Side-chain changes in a minibinder against TsaE

The target was the tRNA threonylcarbamoyladenosine biosynthesis protein TsaE from Acidithiobacillus.

Target sequence: MDWDFPSADICQSWGAALAQTLRAPAVIYLEGDLGVGKTTLAQGILRALGVTQSIKSPTYTLLETYETKSGLAHHLDLYRLNDPEELEFIGIRDYLATPALWLIEWPERGKGHLPGADLKLHLHIQADARHHLSATAQHVRAEAWVQALPVDLASIT

Starting binder: DMREAFRRKYEELERLYRRYERRMETGDPEEVLEEFFEEAWELIREFYRELKRRFPRERRSDIRRLVRRLFRYYKRKMYRLRRRSR

Predicted complex (target, then binder):
Amino acid sequence: MDWDFPSADICQSWGAALAQTLRAPAVIYLEGDLGVGKTTLAQGILRALGVTQSIKSPTYTLLETYETKSGLAHHLDLYRLNDPEELEFIGIRDYLATPALWLIEWPERGKGHLPGADLKLHLHIQADARHHLSATAQHVRAEAWVQALPVDLASIT
Amino acid sequence: DMREAFRRKYEELERLYRRYERRMETGDPEEVLEEFFEEAWELIREFYRELKRRFPRERRSDIRRLVRRLFRYYKRKMYRLRRRSR
């Protein structure tokens, strides 16, 4: 299912809407190049779940954990990962022991060492500077999260 | 042996940590933390490569566990500093 946005600011609102329909535990892959709105989308989700502190992409620490109204959330940014094996250095398997929401930026950099996605969100900037989001559910439960989104957030163009 | 290599890398990271501990007193906690880990990851990757080269008969999982101990220790220390500064 696809959406077109006139600006990155709407990524935050889209993320907030998804936060109301998704059910933890869940794994969300945030895909796309630099500057397409992945972190803004993650911030929208976390803010809607009650996170009040500053939310910055954890590019150098790789993983930041938040307490939310729905339980734990882990925000990962793997942009600077040199080898998927380095996820073992942060102890990623220990985090898997507790059910949580996972928001993973640059998941391809960690292939083979990450929990499998329930939902993949791909963002890119089109030639006309609009932001495009494609949501691909990996199973029927995640389809329900996307289908429950308000229609007025879908592309109107 | 691997214990001596670990102790030397620990001392390198500890010197780095103390420089950034002082910077945390006056700097932006998020920026200081990010800059520390930018440098620390270089030391962590160097350590992993060193252990693999010097101890080829050791299991990779044992080497990774040693590297993980250093990374998690300094992440915990830096997060404690950030929390105190917030």

All structures and binding effects here were computed rather than measured, so they may be mistaken.

Round 1 combined Glu34Lys in the binder's helix 2 with Arg68Ile in helix 3. Glu34 had rested against target Tyr60, and Arg68 against target Phe89 and Gly91. The modelled interface improved, making this the current lead. Both new residues kept those partners, while a shifted pose brought binder Glu30 and Leu33 onto target Tyr60. Isoleucine plausibly suited its nonpolar patch, whereas Lys34 sat near the like charge of target Arg80, but neither change was tested alone.

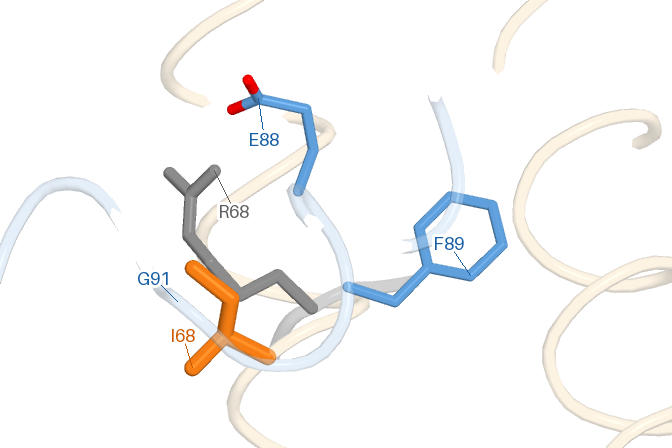
Arg68Ile beside target Glu88, Phe89 and Gly91, with the old side chain gray, the new one orange and target residues blue. Only one of the repeated predictions is pictured each time, with dashes for its possible hydrogen bonds; a bond that most other predictions lack is treated as absent in the text.

Round 2 tried Lys34Asp with Arg82Gln in helix 3. Lys34 had touched target Tyr60, while Arg82 only grazed target Lys56, Ser57, Thr61 and Glu64. The pair was predicted to diminish binding sharply and was dropped. No reliable pose emerged to explain why.

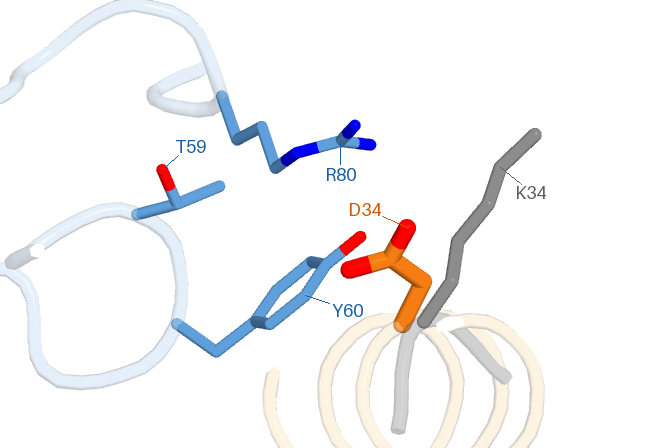
Lys34Asp overlaid on the earlier pose, near target Tyr60 and Arg80.

Round 3 made Glu30Leu in helix 2 and Lys75Trp in helix 3. Glu30 had hydrogen-bonded to target Tyr60, and Lys75 to the backbone of target Leu63. This was predicted to be strongly deleterious, so the lead stood. The binder could not be placed with confidence, perhaps reflecting lost hydrogen bonds or tryptophan's bulk.

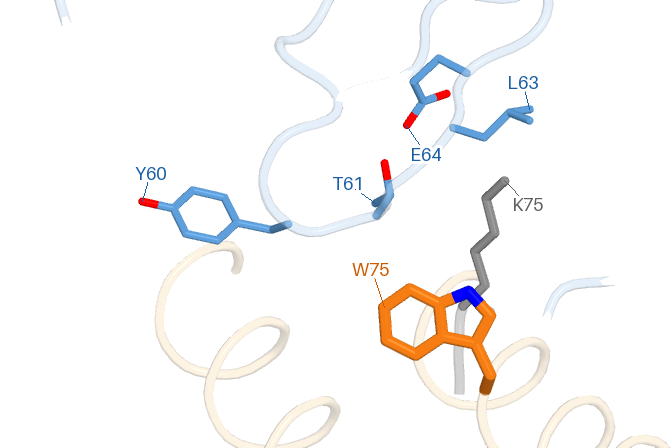
Lys75Trp near target Thr61, Leu63 and Glu64.

Round 4 paired Leu33Phe in helix 2 with Tyr79Asp in helix 3. Leu33 had touched target Tyr60, while Tyr79 lay against target Thr61 and hydrogen-bonded to target Glu64. The modelled interface deteriorated badly, and neither change was kept. The pose was uncertain, but aspartate may have repelled that glutamate.

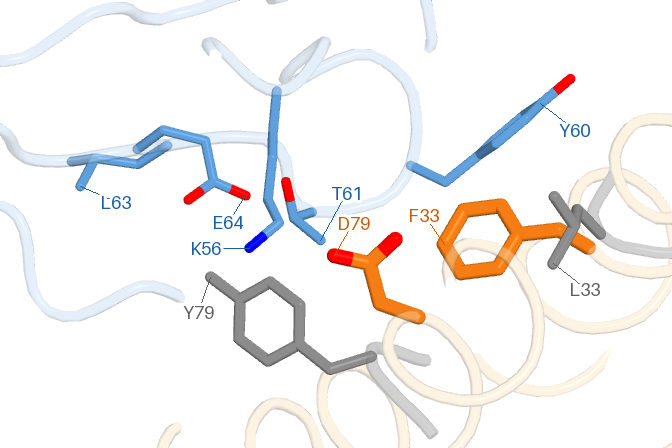
Tyr79Asp and Leu33Phe overlaid on the earlier pose, near target Tyr60, Thr61 and Glu64.

Round 5 introduced Lys34Tyr and Trp41Phe in helix 2. Lys34 had leaned on target Tyr60, while Trp41 nestled among target Leu62, Phe89 and Ile90 and hydrogen-bonded to target Glu86. Predicted binding diminished greatly, and the lead stayed. Tyr34 met target Tyr60 and Arg80. Phe41 kept the hydrophobic partners but lacked the indole NH for that hydrogen bond, a possible cause.

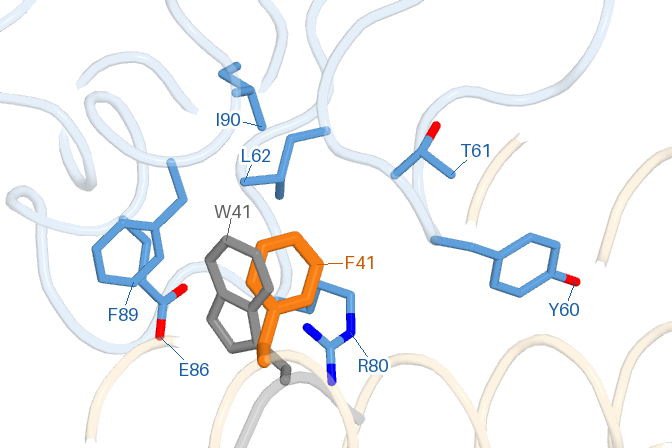
Trp41Phe among target Leu62, Glu86, Phe89 and Ile90.

Round 6 tested Glu4Ala in helix 1 and Arg76Glu in helix 3, where neither residue had consistently touched the target. The pair was predicted to be highly deleterious and was discarded. The replacements made no lasting contact either, and although packing shifted elsewhere, the contacts offered no clear explanation.

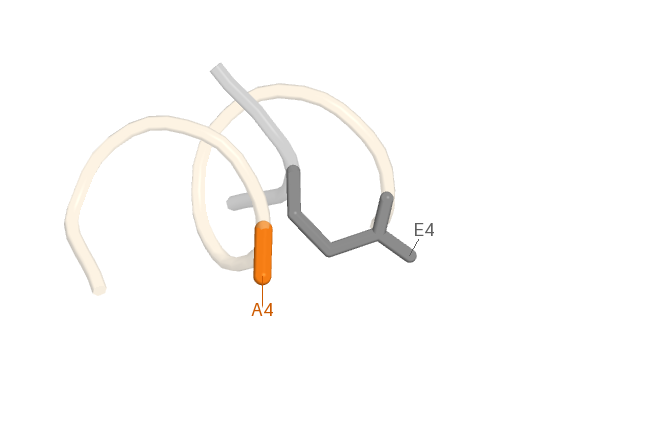
Glu4Ala, with no target residue close enough to draw.

Round 7 brought Phe37Met in helix 2 and Phe71Ile in helix 3. Phe37 had contacted target Tyr60, Leu62 and Arg80, and Phe71 target Phe89 and Ile90. The modelled interface deteriorated markedly, leaving the lead unchanged. Ile71 kept its partners, but Met37 reached only target Tyr60 and Thr61. The slimmer side chains may have fitted this surface less well.

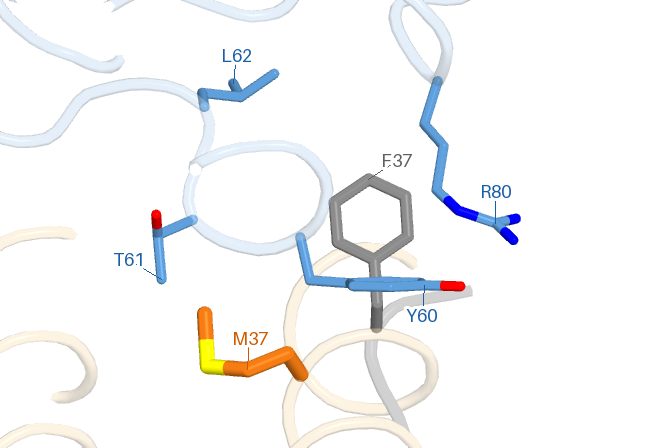
Phe37Met near target Tyr60, Thr61, Leu62 and Arg80.

Round 8 combined Lys34Asp with Tyr74Phe in helix 3. Lys34 had packed against target Tyr60, and Tyr74 had hydrogen-bonded to that residue's backbone. The pair was predicted to be neutral and was not adopted. Asp34 formed a salt bridge with target Lys56, possibly offsetting Phe74's loss of contact. Tolerance of aspartate here cast suspicion on Arg82Gln in round 2.

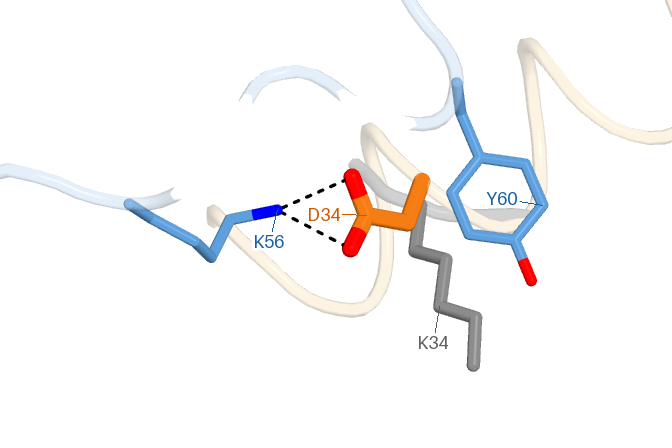
Lys34Asp near target Lys56 and Tyr60, with the old binder overlaid on the new pose.

Round 9 tried Tyr48Lys in helix 2 with Arg82Glu. Tyr48 had hydrogen-bonded to target Glu85 and lain against target Phe89, while Arg82 made only glancing contacts. These changes were predicted to diminish binding severely and were dropped. Glu82 paired with target Lys56, and Lys48 kept target Phe89 but lost Glu85. Losing tyrosine's ring and hydroxyl may have contributed.

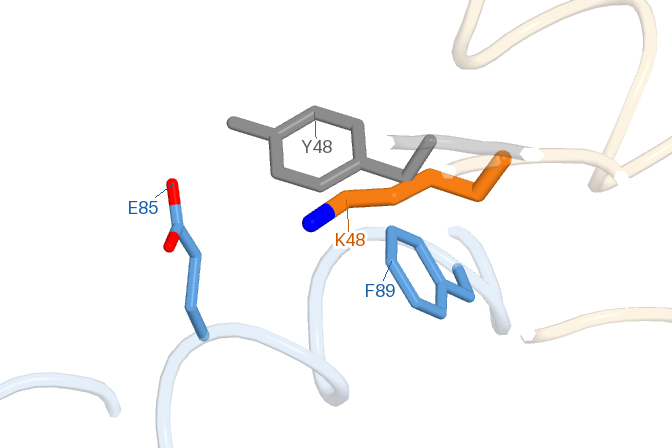
Tyr48Lys beside target Glu85 and Phe89.

Round 10 made Arg45Leu and Tyr48Leu in helix 2. Arg45 had formed a salt bridge with target Glu86, next to Tyr48's hydrogen bond with target Glu85. The modelled interface deteriorated steeply, so the lead held. No dependable pose remained, probably because leucines could not satisfy those acidic side chains.

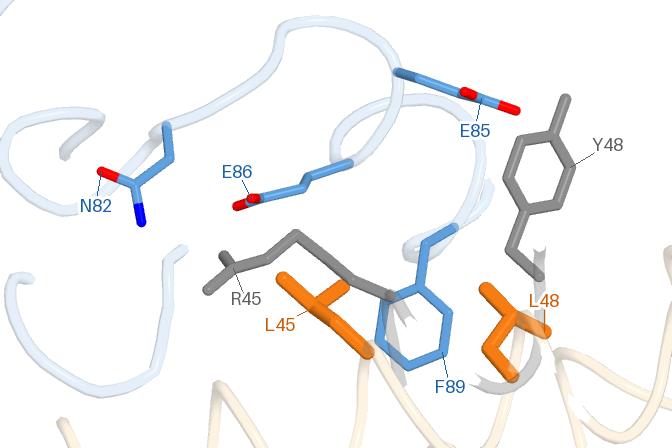
Arg45Leu and Tyr48Leu near target Glu85, Glu86 and Phe89.

Round 11 introduced Trp41Ile and Arg45Tyr, replacing two residues that had engaged target Glu86. Predicted to be strongly deleterious, the pair was set aside. The binder's placement was unresolved, but losing both a large hydrophobic ring and a salt bridge was a plausible cause.

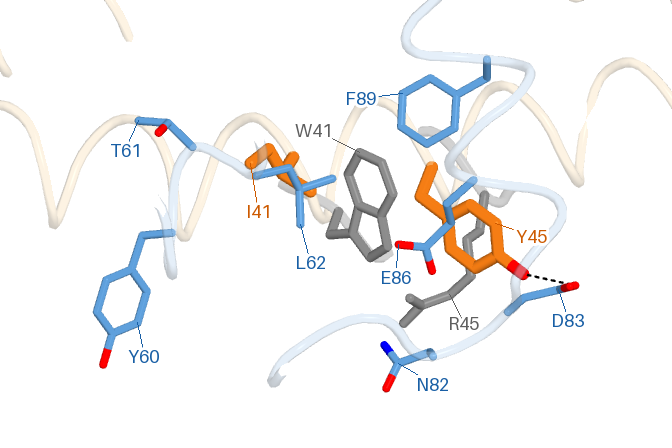
Trp41Ile and Arg45Tyr near target Leu62, Glu86 and Phe89.

Round 12 paired Lys52Asn in helix 2 with Arg64Gln in helix 3. Lys52 had brushed target Glu85, while Arg64 formed a salt bridge with target Glu88 close to target Arg93. Predicted binding diminished sharply, and the lead stayed. With no trustworthy pose, one could only guess that removing two positive charges near acidic residues was costly.

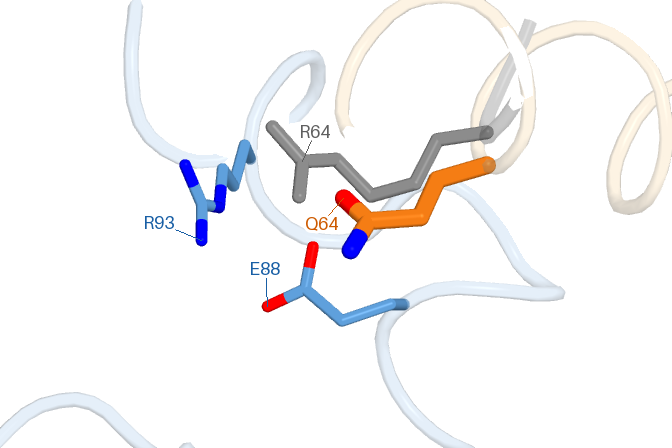
Arg64Gln overlaid on the earlier pose, near target Glu88 and Arg93.

Round 13 tested Lys34Ser and Ile68Ser. Lys34 had contacted target Tyr60, and Ile68 target Phe89 and Gly91. The predicted effect was roughly neutral, and the lead was retained. In a shifted pose, Ser34 hardly reached target Tyr60, while Ser68 hydrogen-bonded to the backbone of target Glu88 and Phe89, perhaps compensating for lost packing.

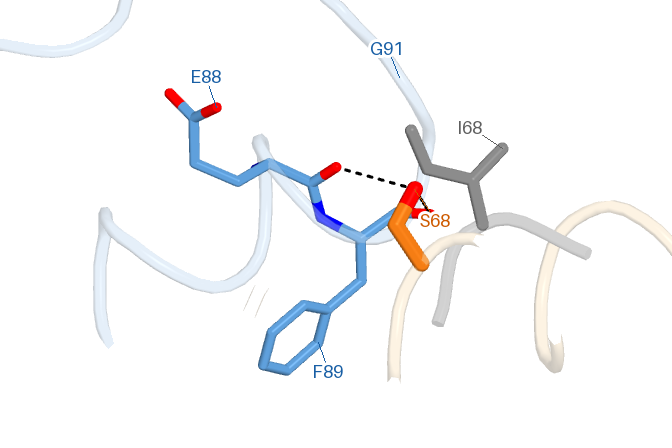
Ile68Ser beside target Glu88, Phe89 and Gly91.

Round 14 combined Ile44Thr in helix 2 with Tyr79Phe. Ile44 had touched target Phe89, and Tyr79 had hydrogen-bonded to target Glu64. The modelled interface deteriorated greatly, and both changes were dropped. No convincing pose formed; added polarity beside target Phe89, the missing tyrosine hydroxyl, or both could have been responsible.

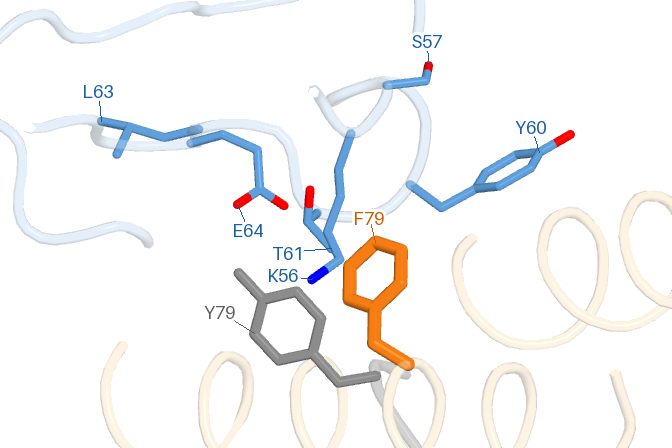
Tyr79Phe overlaid on the earlier pose, near target Thr61 and Glu64.

Round 15 tried Leu33Phe with Arg64Leu. Leu33 had rested on target Tyr60, and Arg64 had paired with target Glu88 near target Arg93. Together they were predicted to boost binding, and this became the current lead. Phe33 stayed on target Tyr60, while Leu64 packed against target Glu88 and Phe89. Aromatic contact, nonpolar packing that glutamine would supply poorly, or both may have helped. The result also pointed toward Tyr79Asp as the problem in round 4.

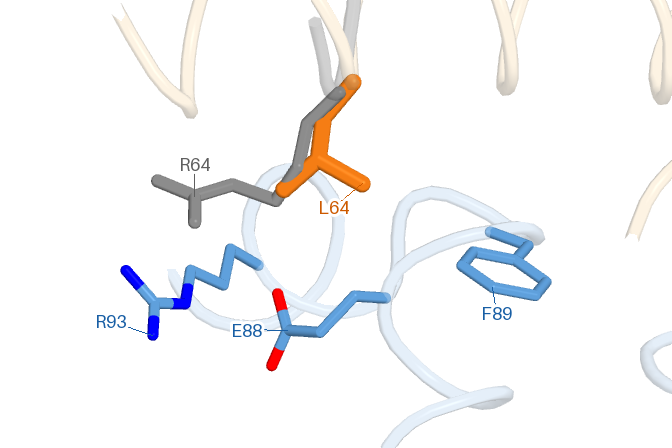
Arg64Leu beside target Glu88, Phe89 and Arg93.

Round 16 made Glu38Thr in helix 2 and Phe71Ile. Glu38 had skimmed target Arg80, while Phe71 now sat against target Leu62 and Ile90. The pair was predicted to be highly deleterious and was discarded. Thr38 made only faint contacts, and Ile71 traded its partners for target Phe89. Binder Glu30 and Phe33 also left target Tyr60. As in round 7, branched isoleucine may have fitted poorly.

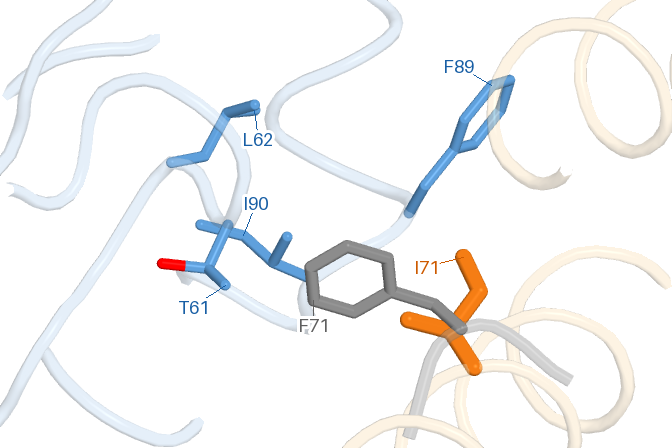
Phe71Ile near target Leu62, Phe89 and Ile90.

Round 17 introduced Phe71Gln and Arg72His in helix 3. Phe71 had touched target Leu62 and Ile90, and Arg72 had formed a salt bridge with target Asp94. Predicted binding was essentially unchanged, so the lead stood. Gln71 lay against target Phe89 and Ile90, while His72 lost the bridge and only grazed target Ile90. Position 71 apparently did not require a ring, and flexible glutamine may have fitted where isoleucine struggled.

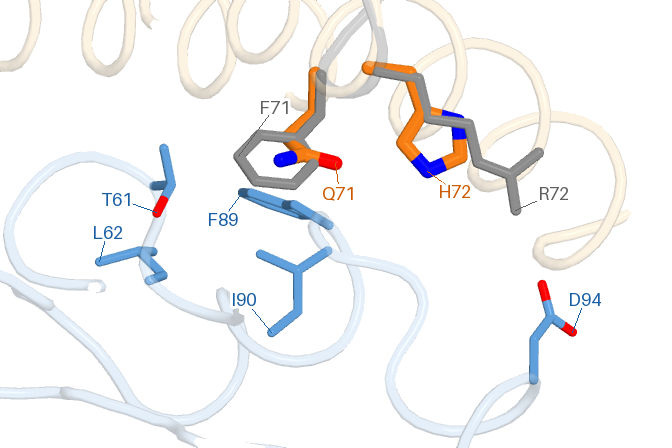
Phe71Gln and Arg72His near target Phe89, Ile90 and Asp94.

The best design came from round 15 and carried Leu33Phe, Glu34Lys, Arg64Leu and Arg68Ile. Its interface was modelled with confidence and was greatly improved over the start.

Final binder: DMREAFRRKYEELERLYRRYERRMETGDPEEVFKEFFEEAWELIREFYRELKRRFPRERRSDILRLVIRLFRYYKRKMYRLRRRSR

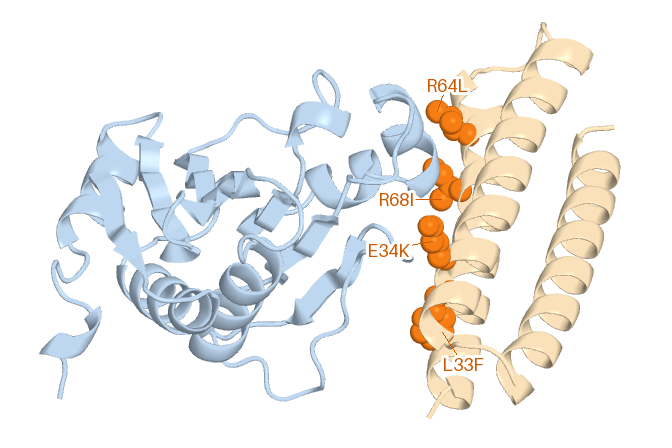
The final complex, with the target pale blue, the binder pale orange and side chains differing from the start as orange spheres.

Overall, the predictions favored hydrophobic cover for target Leu62, Phe89 and Ile90, supplied by binder Trp41, Ile44, Leu64, Val67, Ile68 and Phe71. At target Tyr60, they favored the binder's aromatic Phe33 and Phe37 and a hydrogen bond from its Glu30. The target's acidic residues seemed to need polar partners: binder Trp41 and Arg45 for target Glu86, binder Tyr48 for target Glu85, and binder Tyr79 for target Glu64. Binder Lys75 added a hydrogen bond to the target backbone.

Because every change came paired, lessons about single positions remained tentative. Binder positions 34, 68, 72 and 74 looked tolerant, as did position 71 toward glutamine. The predictions disfavored designs that shrank Phe37 or Trp41, made position 44 polar, put isoleucine at 71, or removed the polar contacts of Arg45, Tyr48, Lys75 or Tyr79, and they suggested caution even at peripheral positions such as 76 and 82.